User: The target is a secretion protein from Chryseobacterium: MKKILTLLGLAAFSLGYSQGGTLILNNYSQYDFKGFIIANNFAGGCYPYISSNNPDMVTVPANSHIGNGNALIYTNYRDQYTSSLYPMTEWHVSTSSAPGIPRLWNHPAVMPGGVLSNNTKWATTKFVMYYPGTTTLAPDNFNGAITLAGNSTCYSASDSMMSSTGNNSAEIFTLSSGGTTYTYIQLY

The starting binder is a nanobody: EVQLVESGGGLVQPGGSLTLSCAASGSVNGIIFMAWYRQAPGKKRELVAEIHITGSAAYMDSVKGRFTISRDNAKNSVYLQMNSLRAEDTAVYYCAAKQLLPRRRKEEHWGQGTLVTVSS

Structure prediction before any mutation:
């Protein structure tokens, strides 16, 4: 008769096994985020290097965050299976200084348990900010690159930045609980 | 300010079940973890279970397989389903919320506690 669907909670836990962990981008700012989402090797060094490679930069609208259900959340190299808020179809993968190659989100190497997934971590974003719903750049040079502390291999960037007036800022960091690492990108 | 209100405590026999609930209100933006702690008389407060806003949960070893934490993000609420209760589960259970604010400031918020008594 009625099925008790206790397995739904267990299925969610299975999706969180990647060494790269879960990325959460919260845009608390008044501007639209557009940018590249980047992972690189787990042990340090630049390669493997994996960047979002959709035709356009990933867009996260103003005031899109976890508290209102509009945060960008990637587990492994894709949007969660049941979400389409920030779809990811293709990643650009470089294993050396030679030109990289595209990989679809479902390529075995980037799927959970794949060699790229097991050997990379979320590391960096490069971004620009826009007035909401427009192509007009946000003022005060609210743009740039930020990378996790200790991850200086492909990018010489801080783990935080501030707009020229200090009215806006961005930061990247990790939190861990229960053996799971959560990487946060926060725009203010 | 964040306010946490627990409910669902009570007296239960060994082997029984109980569900605790906790609702967060006030300035709830940035609450990323919700958790249940417990404190038995004469003992230090200990983490029972913790759940990230994405639904990922962690448990202390002694409750794994018996307790289940869940959350409803739309209601800013966390639940603890406690099954196969034992006398050693007797404690005041506290709801906690860990809030992440700008510039990596972290704040912890606590409820007043709800008593769970497991006895024959």
């Amino acid at each position: 008769m009625k099925k008790i669907l206790t397995l739904l909670g267990l299925a969610a836990f299975s999706l969180g096994y990647s060494q790269g962990g879960t990325l959460i981008l919260n845009n608390y700012s008044q501007y639209d985020f557009k940018g590249f989402i980047i992972a690189n090797n787990f042990a340090g060094g630049c390669y493997p290097y994996i960047s979002s490679n959709n035709p356009d930069m990933v867009t996260v609208p103003a005031n899109s965050h976890i508290g209102n259900g509009n945060a960008l959340i990637y587990t492994n190299y894709r949007d969660q299976y049941t979400s389409s808020l920030y779809p990811m179809t293709e990643w650009h993968v470089s294993t050396s200084s030679a030109p990289g190659i595209p990989r679809l989100w479902n390529h075995p190497a980037v799927m959970p348990g794949g060699v790229l997934s097991n050997n990379t971590k979320w590391a960096t974003t490069k971004f620009v900010m826009y007035y909401p719903g427009t192509t007009t750049l946000a003022p005060d040079n609210f743009n740039g690159a930020i990378t996790l502390a200790g991850n200086s291999t492909c990018y010489s960037a801080s783990d935080s930045m501030m707009s020229s007036t200090g009215n806006n800022s961005a930061e990247i960091f990790t939190l861990s609980s229960g053996g799971t690492t959560y990487t946060y990108i926060q725009l203010y | 300010e964040v306010q946490l209100v627990e409910s669902g405590g009570g007296l239960v026999q060994p082997g029984g079940s109980l569900t605790l609930s906790c609702a967060a209100s006030g300035s709830v933006n940035g609450i990323i973890f919700m958790a249940w702690y417990r404190q038995a008389p004469g003992k230090k407060r200990e983490l029972v279970a913790e759940i990230h806003i994405t639904g990922s949960a962690a448990y202390m070893d002694s409750v794994k397989g018996r307790f289940t934490i869940s959350r409803d993000n739309a209601k800013n609420s966390v639940y603890l389903q406690m099954n196969s209760l034992r006398a050693e589960d007797t404690a005041v259970y506290y709801c906690a919320a860990k809030q992440l604010l700008p510039r990596r400031r972290k704040e912890e918020h606590w409820g007043q506690g709800t008593l769970v008594t497991v006895s024959s």

Where is the site?

Reply: It lies mostly on target strands carrying hydrophobic and aromatic residues, including I24, I73, F173, L175, Y182, Y184 and Y188, alongside polar E171 and S177. Target loops add Y28, I66, D159 and G178. All structures and binding outcomes here come from computation, not measurement. Numbering is sequential along each chain, without an antibody scheme.

User: What happens with G55->D in the binder's CDR2 and R104->W in CDR3?

Reply: The starting nanobody cannot be placed reliably on the target, so the original contacts are unknown. This variant is predicted to impair binding. Its placement is also uncertain, leaving no structural explanation.

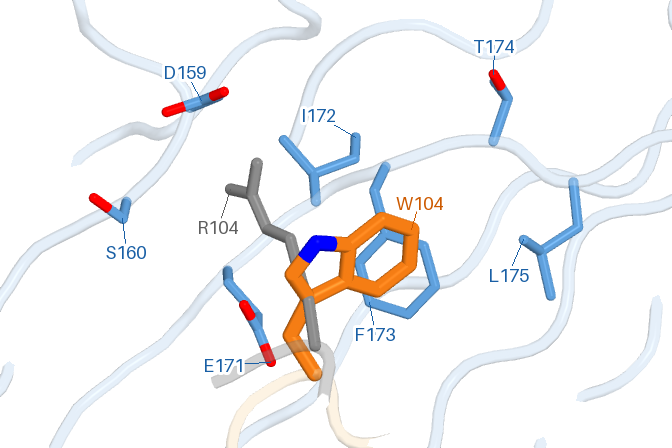
R104->W near target D159, E171 and F173, with the old side chain gray, the new one orange and target residues blue. Here and below, any dashes link polar atoms that lie close in one sampled model; the description keeps to bonds found in a majority of the models.

User: And S56->F in CDR2 with L101->T in CDR3?

Reply: Again, the original contacts are unknown. The calculation disfavors the pair and offers no dependable structure to interpret. The starting design remains the parent sequence.

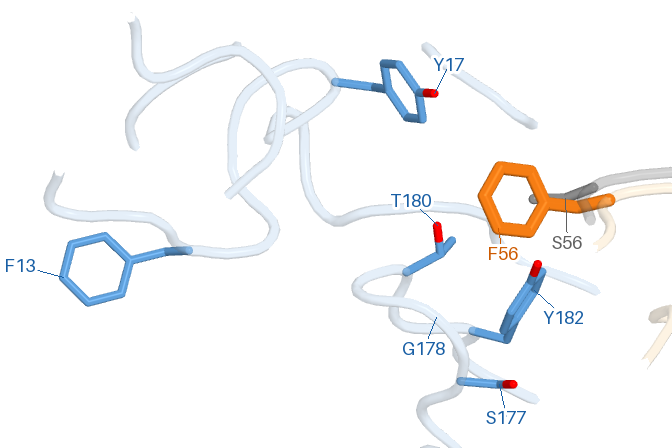
S56->F near target S177, T180 and Y182.

User: What about T54->L alone, in CDR2?

Reply: The threonine's partners are likewise unknown. The replacement is predicted to improve binding and enters the parent sequence. The nanobody now has a defined position, with L54 against target I24, I66, I73 and Y182. Leucine probably suits this hydrophobic patch better than the smaller, polar threonine.

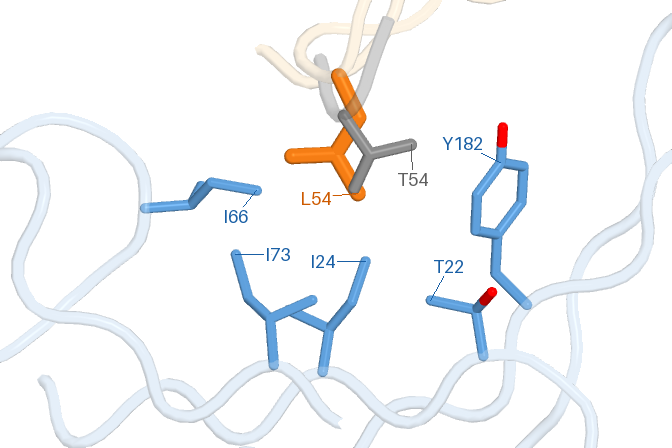
T54->L among target I24, I66, I73 and Y182.

User: How do N29->Y in CDR1 and H52->A in CDR2 fare?

Reply: Binder N29 rests on target Y28, while H52 contacts target Y182 and hydrogen-bonds to Y184. The variant is strongly disfavored by the calculation, and its placement becomes uncertain. Alanine cannot make that hydrogen bond, which may contribute, but either replacement could be responsible.

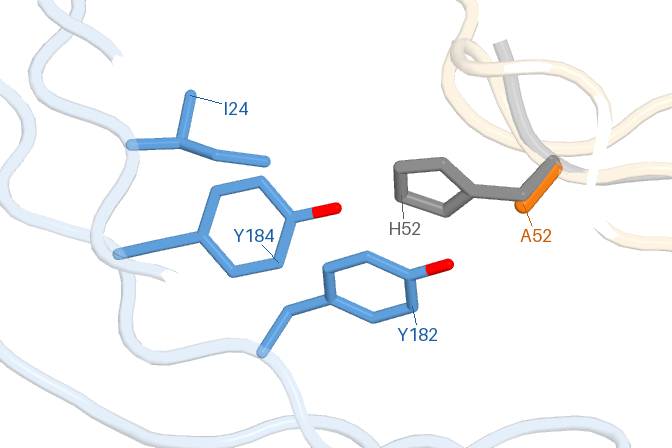
H52->A, overlaid on the parent's pose, near target I24, Y182 and Y184.

User: Suppose S56->F is paired with P102->G in CDR3?

Reply: Binder S56 grazes target T180 and Y182, and P102 lies against target Y188. Predicted binding is greatly impaired, with no reliable pose. Glycine may lose the proline's packing and loosen the loop, though phenylalanine could also be at fault.

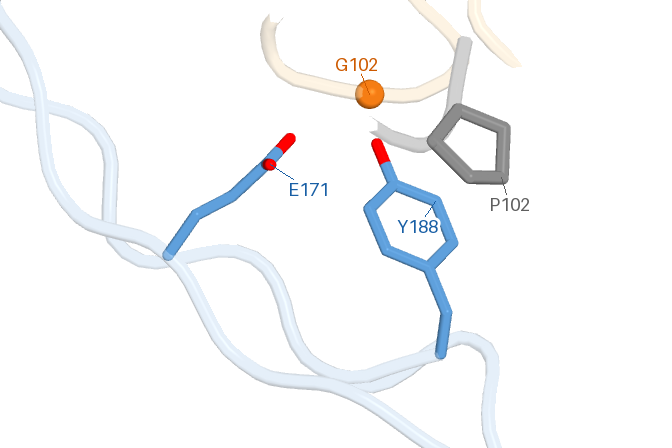
P102->G, overlaid on the parent's pose, near target E171 and Y188.

User: What of N29->P with L100->H in CDR3?

Reply: Binder N29 touches target Y28, and L100 sits on target F173, L175 and Y184. The calculation strongly disfavors this variant and cannot place it with confidence. Proline might distort CDR1, but the two effects are not separated.

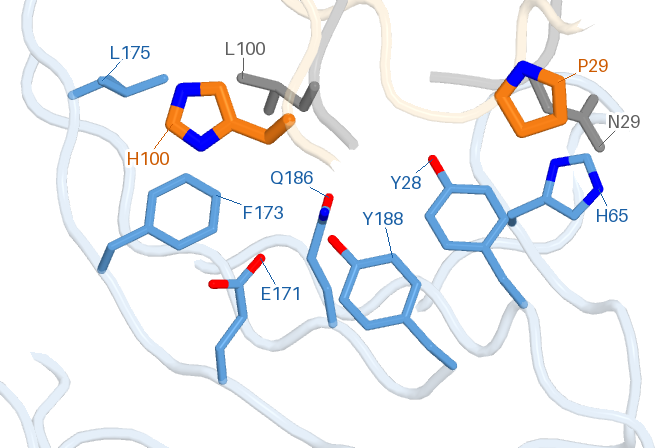
L100->H and N29->P with target Y28, F173 and L175.

User: And I53->Y in CDR2 with R103->I in CDR3?

Reply: Binder I53 contacts target I66, while the R103 backbone hydrogen-bonds to target E171. Together the replacements are predicted to impair binding severely. No trustworthy pose remains to show why.

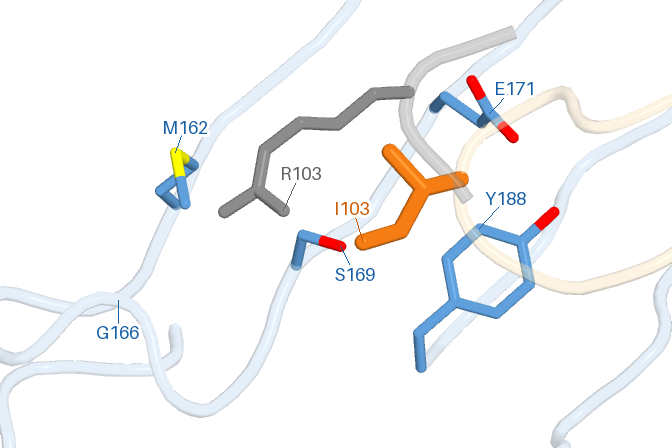
R103->I near target M162, E171 and Y188.

User: What does G30->N do in CDR1?

Reply: The glycine only brushes target Y28. Replacing it is disfavored by the calculation. N30 packs against Y28 and hydrogen-bonds to it, but the nanobody shifts: R104 gains target F173 while L100 loses target L175. The new bond may not repay the rearrangement needed to fit a side chain here.

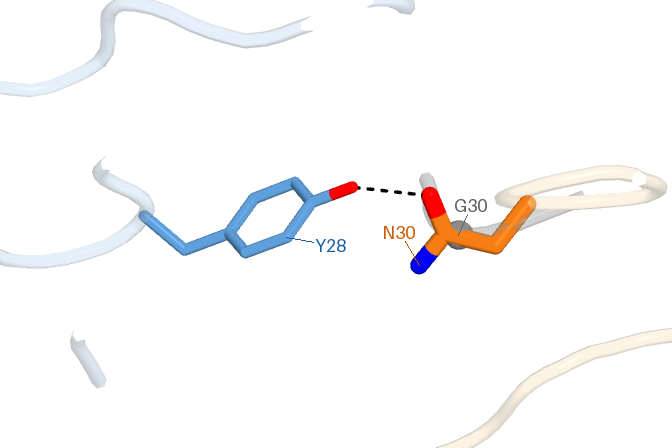
G30->N beside target Y28.

User: How about S56->G?

Reply: The serine makes light contact with target T180 and Y182. Predicted binding is essentially unchanged, and the parent sequence keeps serine. The pose shifts, with G56 just reaching Y182, so the serine side chain seems to contribute little in this background.

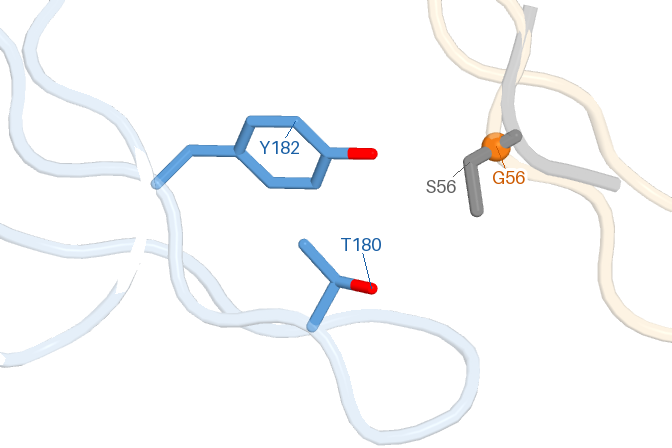
S56->G beside target T180 and Y182.

User: What if I53->F and S56->F come together?

Reply: Binder I53 leans on target I66, and S56 skims target T180 and Y182. The calculation heavily disfavors the pair, and the pose is uncertain. Two added rings may crowd CDR2. Each variant with F56 has been disfavored, though always with a second replacement.

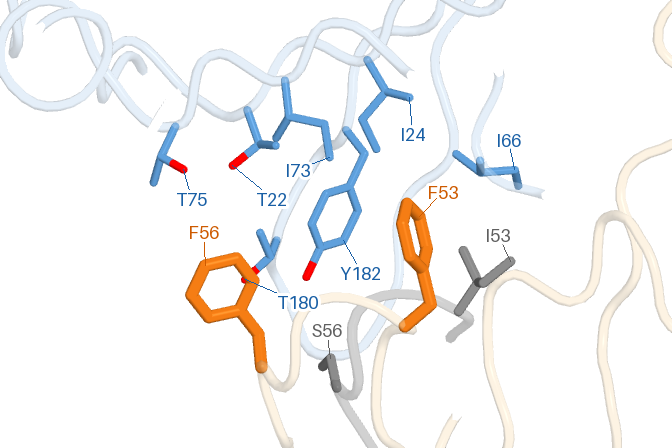
I53->F and S56->F near target I66, T180 and Y182.

User: And I32->M in CDR1 with R104->Y?

Reply: Binder I32 touches target Y184. R104 packs against target D159, forms a salt bridge with it and hydrogen-bonds to its backbone, while its own backbone bonds to target E171. This variant is predicted to impair binding greatly and has no dependable placement. Losing the charge pair is a plausible cause, although methionine may contribute.

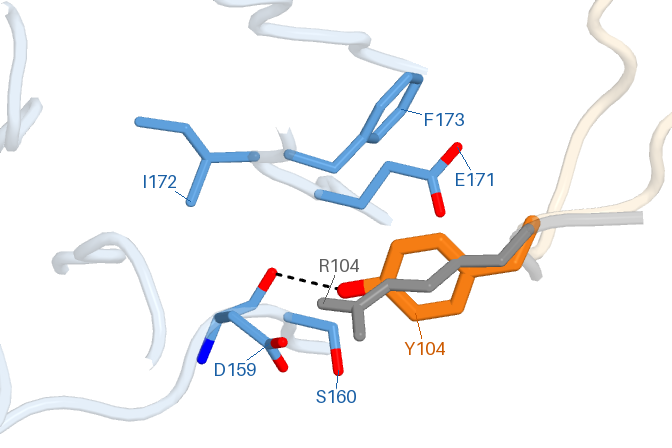
R104->Y near target D159, S160 and E171.

User: What about N29->I with L100->H?

Reply: In the parent sequence, N29 meets target Y28, and L100 covers target F173, L175 and Y184. The variant is disfavored by the calculation. I29 retains Y28, H100 retains F173 and L175, and binder I32 and F33 gain L175. However, binder R103 and R104 lose their hydrogen bonds to target E171 and D159, which may outweigh that packing.

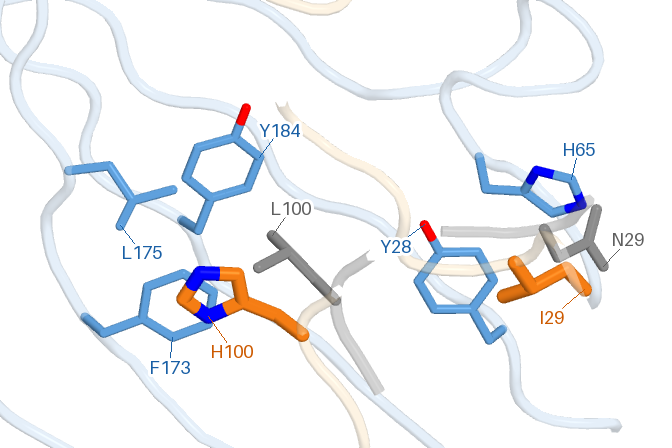
L100->H and N29->I with target Y28, F173, L175 and Y184.

User: And A58->D in CDR2 with L100->H?

Reply: Binder A58 scarcely reaches target G178, and L100 again covers target F173, L175 and Y184. This pair is predicted to improve binding greatly, and both replacements join the parent sequence. D58 hydrogen-bonds to the G178 backbone. H100 and binder I32 both contact F173 and L175, and binder F33 gains L175, although binder E50 loses a hydrogen bond to target S177.

Since H100 also occurs in two disfavored variants, the aspartate's bond is an attractive explanation. Those variants also change binder N29, however, so neither replacement can take sole credit.

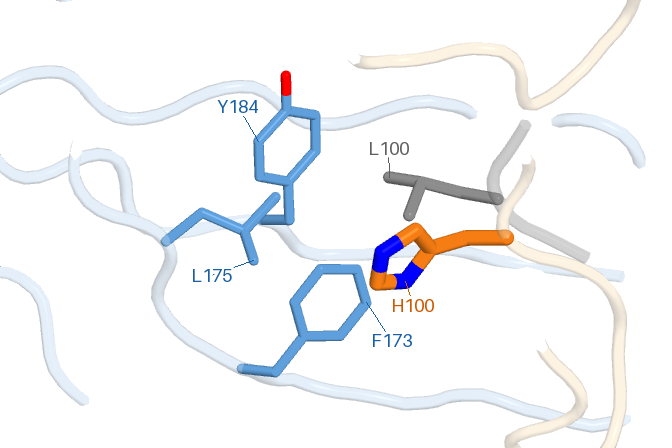
L100->H beside target F173, L175 and Y184.

User: How do I32->L and H52->Q fare?

Reply: Binder I32 now contacts target F173, L175 and Y184. H52 touches target S177 and Y182 and hydrogen-bonds to Y184. The calculation favors this variant, which becomes the parent sequence. L32 keeps the same partners, while Q52 adds contact with L175 and a hydrogen bond to S177. Binder I53 gains target I24 and Y184, though L54 loses target I66. Glutamine's flexible amide may bridge the two target hydroxyls better, but leucine could also help.

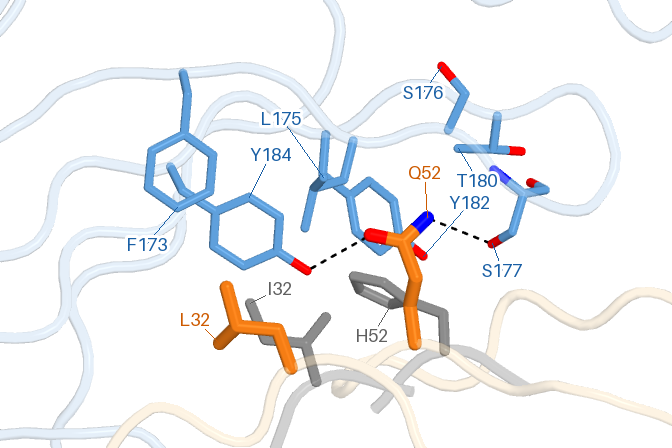
H52->Q and I32->L with target F173, L175, S177 and Y184.

User: What happens with F33->I in CDR1 and Q52->H?

Reply: Binder F33 lies on target L175 and S177, while Q52 bridges target S177 and Y184 and touches L175 and Y182. Predicted binding is impaired. I33 keeps only L175, and H52 lacks both the S177 hydrogen bond and the L175 contact. That fits a preference for glutamine, though losing the aromatic ring may matter too.

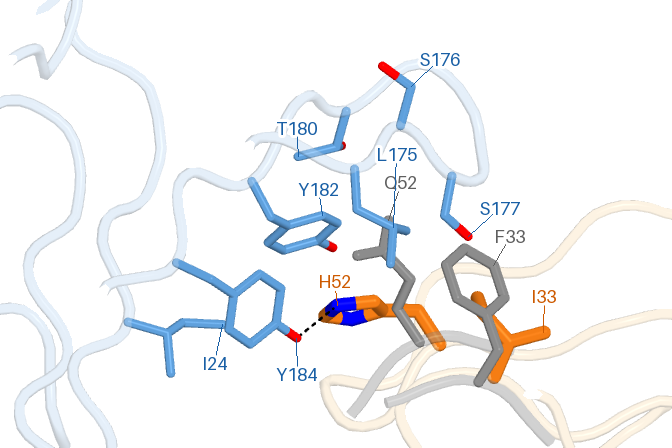
Q52->H and F33->I with target L175, S177, Y182 and Y184.

User: And P102->H alone?

Reply: The proline rests against target Y188. Its replacement is strongly disfavored by the calculation. H102 makes only glancing contact with target G166, N167, S169 and Y188. Proline's compact ring probably both fits the tyrosine and holds CDR3 in shape, which would also agree with the glycine variant.

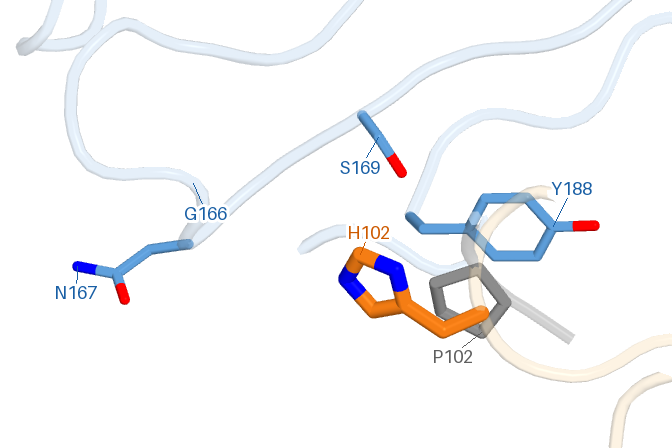
P102->H near target G166, N167, S169 and Y188.

User: Which design ranks highest overall?

Reply: The one carrying T54->L, A58->D, L100->H, I32->L and H52->Q. It has a confidently modelled interface and is predicted to bind far better than the start.

Its sequence is: EVQLVESGGGLVQPGGSLTLSCAASGSVNGILFMAWYRQAPGKKRELVAEIQILGSADYMDSVKGRFTISRDNAKNSVYLQMNSLRAEDTAVYYCAAKQHLPRRRKEEHWGQGTLVTVSS

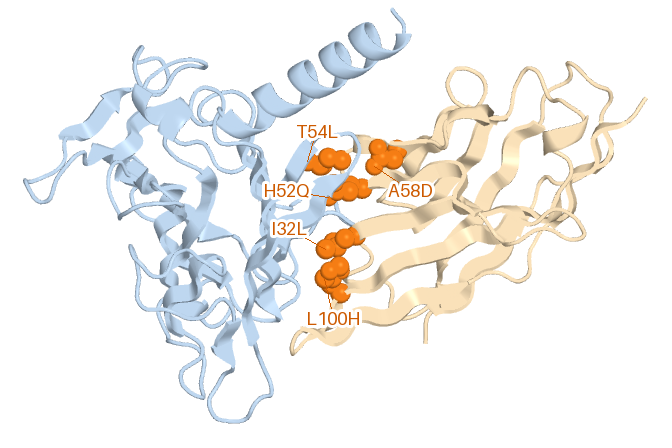
The whole complex, with the target pale blue, the binder pale orange and side chains that differ from the start as orange spheres.

User: What does this target want from a binder?

Reply: The predictions favor hydrophobic packing supported by well-placed polar groups. Single replacements give the clearest evidence: leucine at binder position 54 against target I24, I73 and Y182, proline at 102 against target Y188, and glycine at 30 beside target Y28.

Paired replacements and modelled contacts suggest the rest. Binder L32, F33 and H100 cover the patch around target F173 and L175, and aliphatic I53 meets target I24, I66 and Y184. An amide at binder position 52 links target S177 and Y184, a carboxylate at 58 bonds to the target G178 backbone, and a positive charge at 104 pairs with target D159.

The predictions argue against asparagine at binder position 30 and histidine at 102 and, less certainly, against aromatic rings at 53, 56 or 104 and replacements of N29. An added hydrogen bond is not enough by itself, so each replacement needs judging across the whole interface.